The starting design was a 94-residue minibinder that laid two helices and the loop between them against a cold-shock protein from Lewinellaceae, covering part of the target's beta sheet and its neighboring loops. All structures and binding outcomes described here came from computational prediction, not from measurement.

Target sequence: MDSAPSFGTIVFYLPERGFGYLRLRGSREEFHFRRRNLLVATVRKGDLVRFVLRDGPQGYYADAIEPAGLA

Starting binder sequence: SVEELFEDVEELIEDMEIVIENYKQIDFETFRNFLTKAKKVAKRHKKVLKELKKKVPKYKKKYERLRKRLSELLDELEEKYKEKKEEYEEEQNQ

Predicted structure:
Amino acid sequence: MDSAPSFGTIVFYLPERGFGYLRLRGSREEFHFRRRNLLVATVRKGDLVRFVLRDGPQGYYADAIEPAGLA
Amino acid sequence: SVEELFEDVEELIEDMEIVIENYKQIDFETFRNFLTKAKKVAKRHKKVLKELKKKVPKYKKKYERLRKRLSELLDELEEKYKEKKEEYEEEQNQ
């Protein structure tokens, strides 16, 4: 049951802890992610990203996070 | 499995500790969203740990320790939430 790709904006990312949140475009919904969920080395607040939602033990989270092409 | 439960609970505990440690860097809406989800998940874990204490007592002390830690962290999150809510409401009145 893979979801279609989603787009959003990084709300925060703590590189020393490998933990962050992003917000779905056009929504107030936010999802957590970890360093292992990034396809790039790091992200910063405000980055536009593409991602896939996955269901986990703490609810949905963002995976396969990568820069969105044209901002 | 009990081992998977322990991993899930420890992961939530770590996330709660991270958010508490960094709460000033997290805006109010995101903090509120985290707390809402954490309360629901933590309460579910606490219920399962309580049931396991009766059904699979082999790890009784660990169930009790994890339940206690979840409760302590929820209390700390609620304190930070009240603090952030007051700050947010003051900013909206400016």

Along the binder's first helix, E11, D15 and E21 formed salt bridges with a group of target arginines (R17, R34 and R36), while I18 and V19 rested against target F19. In the binder's loop, N22 met target L14 and I26 met target F12. The second helix placed T30 and F34 on target Y21. At one end of the site, binder D8, L12, V41 and R44 gathered around the target loop bearing P57 and Q58. Each mutant was compared with its parent, the best design up to that point.

The first mutant, E14D+D15N, scored about level with the parent and was not kept. Binder E14 had only grazed target R17, whereas the shorter D14 formed salt bridges with R17 and R34. Binder N15, now neutral, exchanged the salt bridge to target R34 for a hydrogen bond and still met F19 and Q58. The charge pairing had in effect moved over by one residue, so gain and loss may have cancelled.

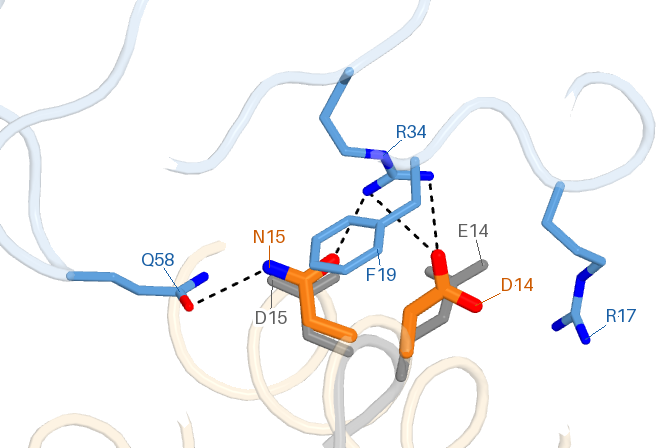
Binder mutations E14D and D15N, with old side chains in gray, new ones in orange, and target R17, F19, R34 and Q58 in blue. In every panel, a dashed line is a polar contact in that particular model; some don't hold up in repeat predictions, and the text doesn't count them.

With E11Y+I26A, computed binding went down sharply. The binder could no longer be placed reliably, leaving only the old contacts to reason from. Tyrosine could not have replaced the salt bridges from binder E11 to target R34 and R36, and alanine offered much less surface than I26 for covering target F12. Either loss could have been responsible.

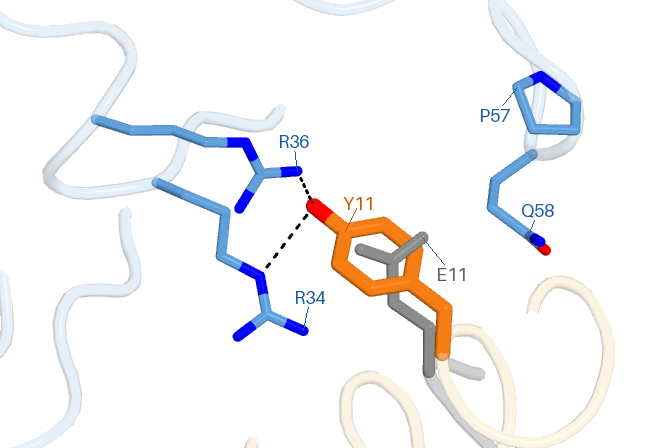
Binder E11Y beside target R34, R36, P57 and Q58.

D15G+F34S left computed binding essentially unchanged, and the parent stayed. Binder G15 only brushed target F19, R34 and Q58, but binder E14 picked up a salt bridge to R34. Binder S34 still lay against target Y21 and added a hydrogen bond to it. These replacements may explain why two interface side chains could shrink so much at no evident cost.

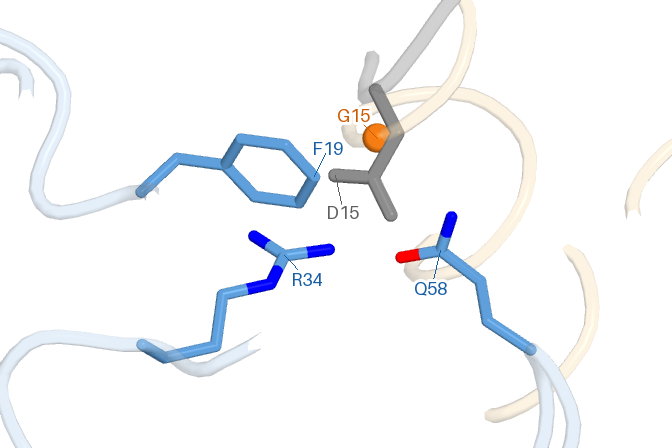
Binder D15G with target F19, R34 and Q58.

E11Y+D15W+Q25P scored far below the parent, and no dependable bound arrangement emerged. The mutant lost the acids at binder positions 11 and 15 that had paired with target R34, and put bulky rings in their place. It also set a proline in the loop, where Q25 had lightly touched target L14. This second large loss involving E11Y cast suspicion on that mutation without isolating it.

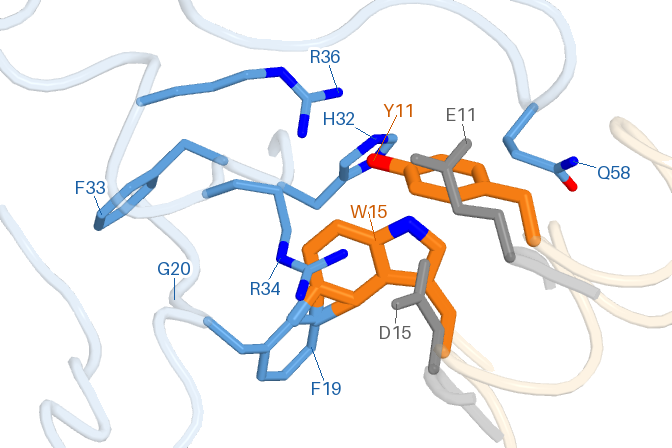
Binder E11Y and D15W among target F19, H32, R34, R36 and Q58.

E14D+D15N+Y23P gave a predicted gain and became the parent. As before, binder D14 paired with target R17 and R34, and N15 hydrogen-bonded to R34 and Q58. Since those two mutations had been neutral on their own, the difference pointed to Y23P, although neither residue at that loop position held a lasting contact with the target. Proline restricts the backbone and may have settled the loop in a more suitable shape. Consistent with a shift in fit, binder Q25 now rested on target L14, F34 reached target F19, and N33 moved its hydrogen bond from target E30 to Y21.

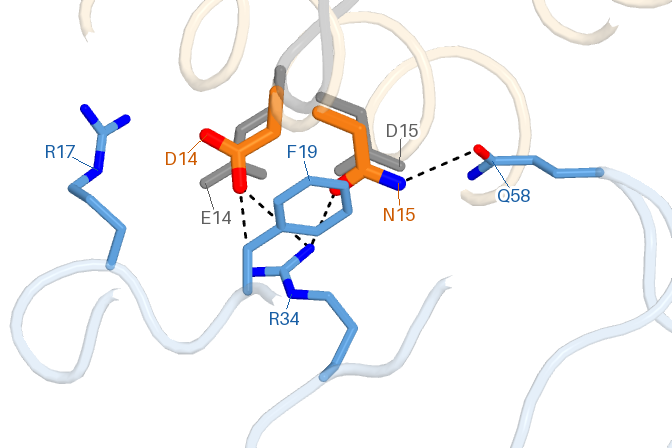
Binder E14D and D15N facing target R17, F19, R34 and Q58.

The single mutation I18L caused a large predicted loss. Binder I18 had nestled against target R17 and F19, and with leucine the binder's position became uncertain. The two residues are equal in size, but isoleucine branches closer to the backbone. This suggested that the spot required a particular shape as well as a hydrophobic surface.

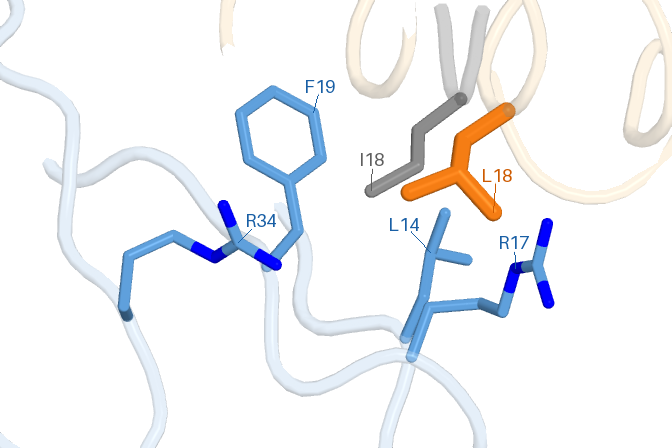
Binder I18L near target L14, R17, F19 and R34.

Computed binding also fell steeply for E11W+I18Q, again without a trustworthy model of the complex. Glutamine put a polar amide where binder I18 had covered target F19, and tryptophan removed the charge that had paired with target R34 and R36. Both positions had figured in earlier losses, so the blame could not be divided.

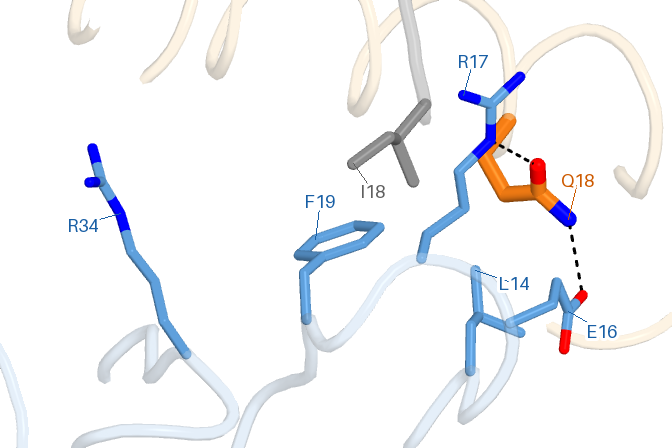
Binder I18Q with target L14, E16, R17 and F19.

N22Y+D27R+E29Y scored on a par with the parent and was set aside. Binder Y22 kept the contact with target L14 and extended to R17. Binder R27 paired with target E30 but sat near the like-charged R23, and Y29 traded a salt bridge to target R28 for packing and a backbone hydrogen bond. Meanwhile binder T30, N33 and K37 lost contacts with target F12, Y21 and E30, respectively, which may have offset the additions.

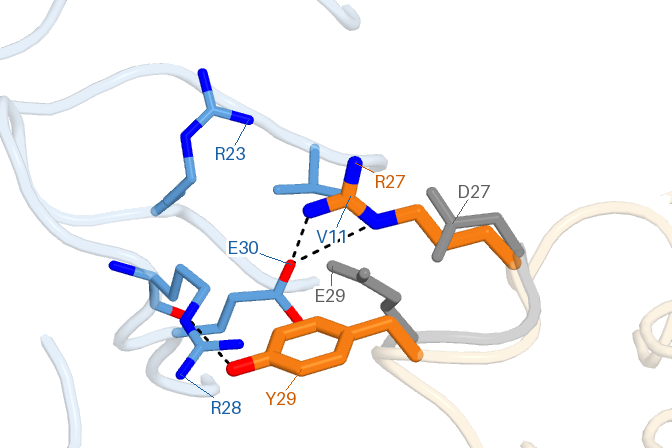
Binder D27R and E29Y beside target V11, R23, R28 and E30.

D8A+K37R scored far below the parent. Binder A8 still touched target P57, and R37 kept the hydrogen bond to the backbone of target E30 while adding one to Y60. Binder N33 switched from target Y21 back to E30. These modest changes did not account for so large a drop.

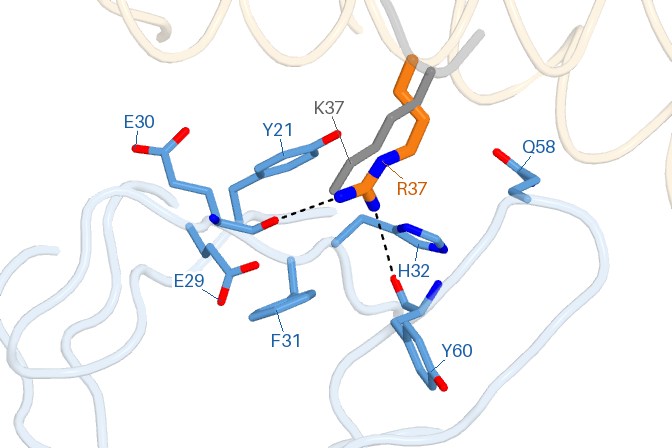
Binder K37R among target Y21, E30, H32 and Y60.

With R32E+H45M, computed binding went up, and both mutations were carried forward. Binder position 32 made no consistent target contact before or after, and M45 only skimmed target P57, where H45 had held no contact. A nonpolar side chain near that proline might have helped, as might extra negative charge near an arginine-rich site, but the contacts offered no firm explanation.

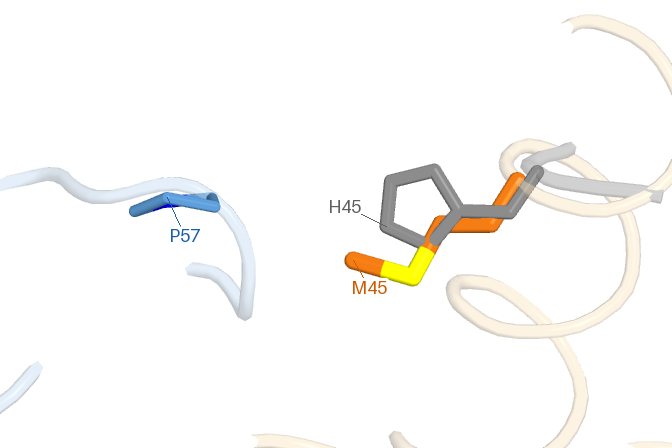
Binder H45M and target P57.

A large predicted loss followed from D14W+E29Y+T30F. Binder W14 leaned on target R34 but gave up the salt bridges to R17 and R34, and neighboring N15 lost its hydrogen bond to R34. Binder T30 had fitted against target F12 and Y21 and hydrogen-bonded to E30, whereas F30 merely lay against E30. Binder Y29, now on target R28, had appeared in a neutral mutant, making the other two mutations the likelier causes.

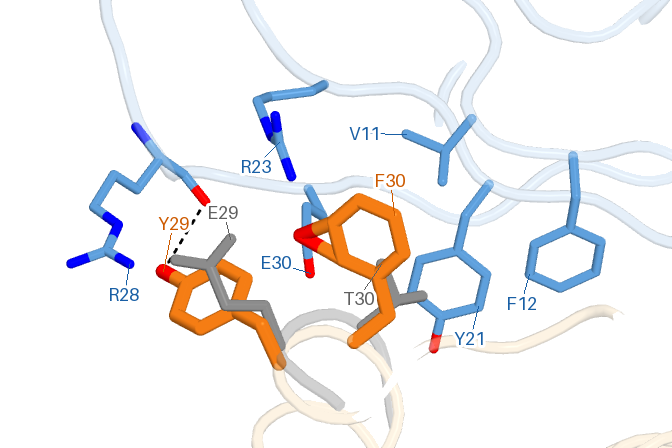
Binder E29Y and T30F with target F12, Y21, R28 and E30.

D8F+L12I+E21D sent computed binding far down and left no well-defined placement. In the parent, binder D8 and L12 had touched target P57 and Q58, and E21 had paired with target R17. Added bulk or altered branching may have spoiled the fit to the target loop, or the shorter acid may have fallen short of R17.

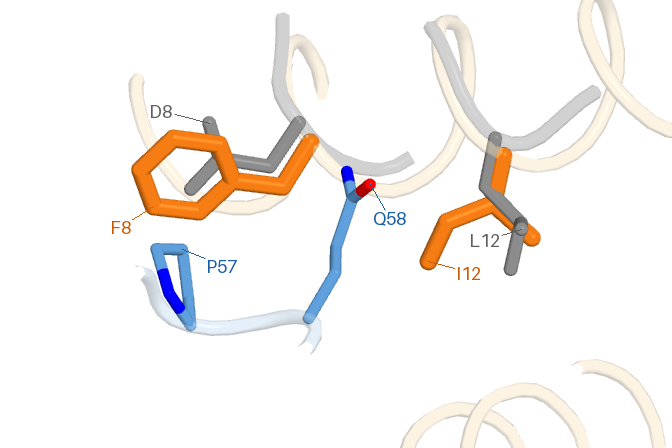
Binder D8F and L12I next to target P57 and Q58.

E29R made no appreciable difference to computed binding and was not adopted. Binder E29 had made only glancing contact with target R23 and E30. The arginine formed a salt bridge with E30 and a hydrogen bond to the backbone of target R28, but also lay against the positively charged R23 and R28. Attraction and repulsion may have balanced on this patch of mixed charge.

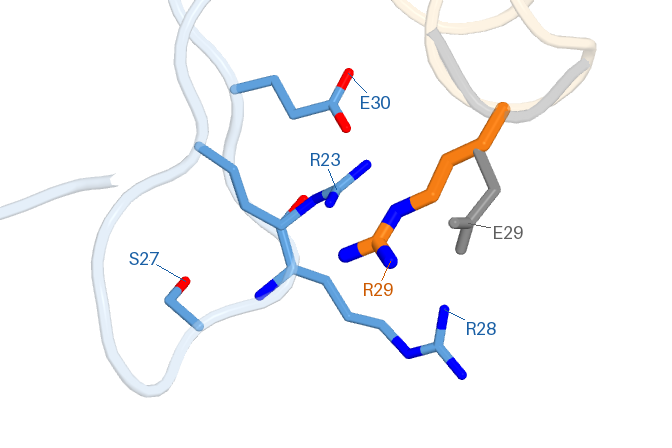
Binder E29R near target R23, S27, R28 and E30.

F34Y+R44K scored below the parent. Binder Y34 stayed on target Y21 but lost F19, and K44 did not keep the arginine's hydrogen bond to the backbone of target P57. Binder N33 also left target Y21 for E30. The added hydroxyl may have fitted poorly, but serine had been tolerated at position 34 in an earlier background, so lysine's shorter reach was at least as plausible a cause.

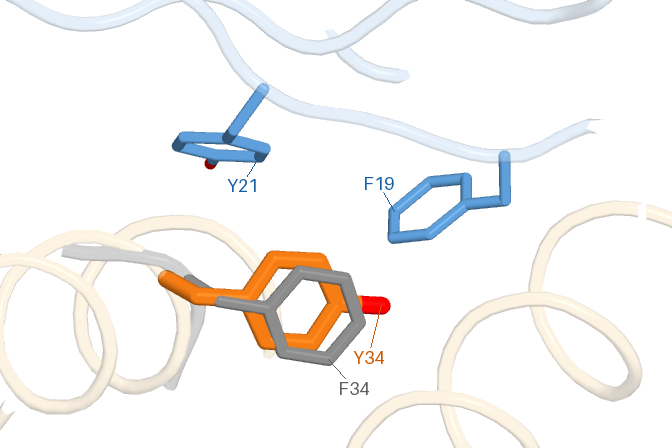
Binder F34Y with target F19 and Y21.

For D14F+E17N, the predicted loss was large. Binder position 17 had no persistent target contact in either form. Binder F14 behaved much as W14 had: it lay on target R34, the salt bridges to R17 and R34 vanished, and binder N15 lost its hydrogen bond to R34. The repeated pattern suggested that a ring was a poor substitute for an acid between these arginines.

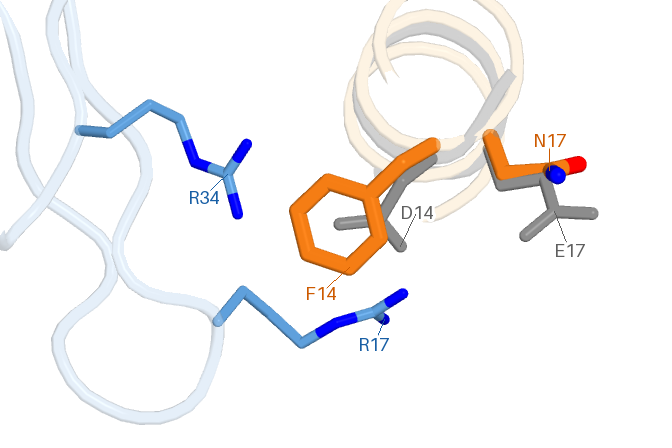
Binder D14F and E17N beside target R17 and R34.

L12Y+V41I scored far below the parent. Both enlarged side chains still met target Q58, but farther along the interface binder N33 lost its hydrogen bond to target Y21 and F34 parted from target F19. Extra bulk against the target loop may have levered the second helix away from these aromatic residues.

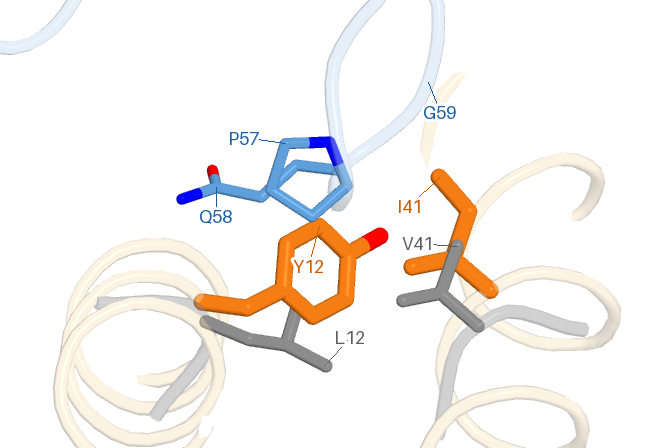
Binder L12Y and V41I around target P57, Q58 and G59.

V41A scored above the parent and replaced it. The smaller alanine still touched target Q58, and binder F34 gained a backbone hydrogen bond with target Y21. Trimming the side chain probably let the helix settle closer, a reading that also fitted the loss in the mutant carrying V41I. Alanine's strong preference for helices could have contributed too.

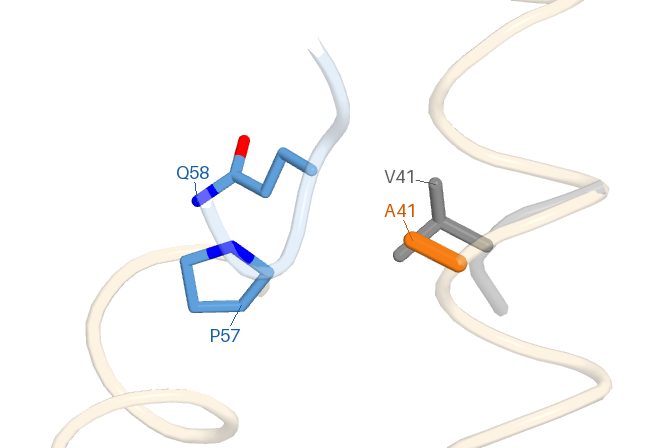
Binder V41A next to target P57 and Q58.

E11P+R44Y brought a large predicted loss. Binder P11 gave up the salt bridge to target R36 and scarcely reached R34 and Q58, while Y44 lost the hydrogen bond to the backbone of target P57. Either missing contact could have mattered. Proline also lacks the backbone hydrogen that a helix relies on, so it may have distorted the first helix.

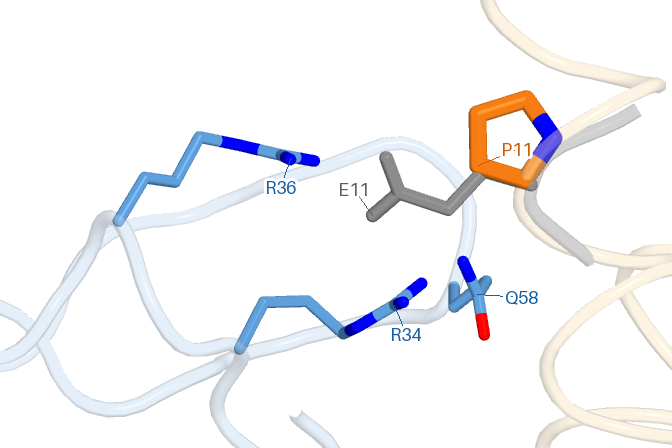
Binder E11P with target R34, R36 and Q58.

The best design overall was E14D+D15N+Y23P+R32E+V41A+H45M. It scored far above the starting design, and its interface was predicted with confidence.

Final binder sequence: SVEELFEDVEELIDNMEIVIENPKQIDFETFENFLTKAKKAAKRMKKVLKELKKKVPKYKKKYERLRKRLSELLDELEEKYKEKKEEYEEEQNQ

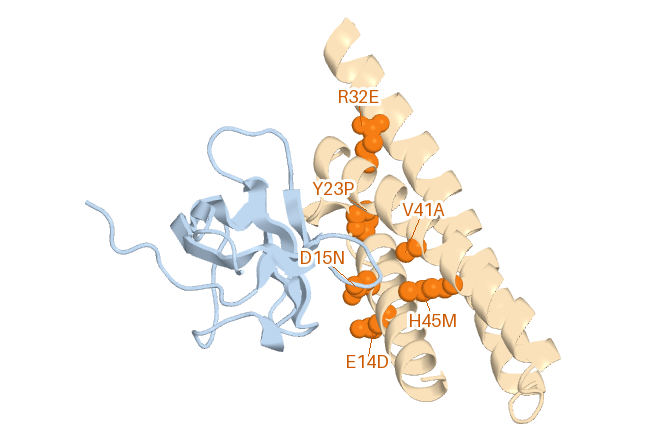
The whole final complex, with the target in pale blue, the binder in pale orange and the side chains that differ from the start as orange spheres.

Taken together, the predictions favored a binder that met the target's arginines with acids and covered its exposed aromatic rings with closely fitting side chains. On the first helix, that meant D14 between target R17 and R34, E11 toward target R36, and I18 against target R17 and F19, with N15 and E21 adding polar contacts. The clearest evidence was for I18, where even leucine was not tolerated. Across the binder's loop and second helix, I26, T30, N33 and F34 covered target F12, Y21 and F19, though none of them was tested alone. Beside target P57 and Q58, the predictions favored a small residue at binder position 41, and the best design also had R44 reaching the backbone and M45 resting on P57. Proline at binder loop position 23 appeared to help without a contact of its own.

The changes to avoid, judged mostly from combined mutations, were aromatic rings in place of the acids at binder positions 11 and 14, proline at 11, added bulk at 30 or around the target's P57 and Q58 loop, and replacement of D8 or R44. Extra contacts with the mixed charges of target R23, R28 and E30 brought no predicted gain.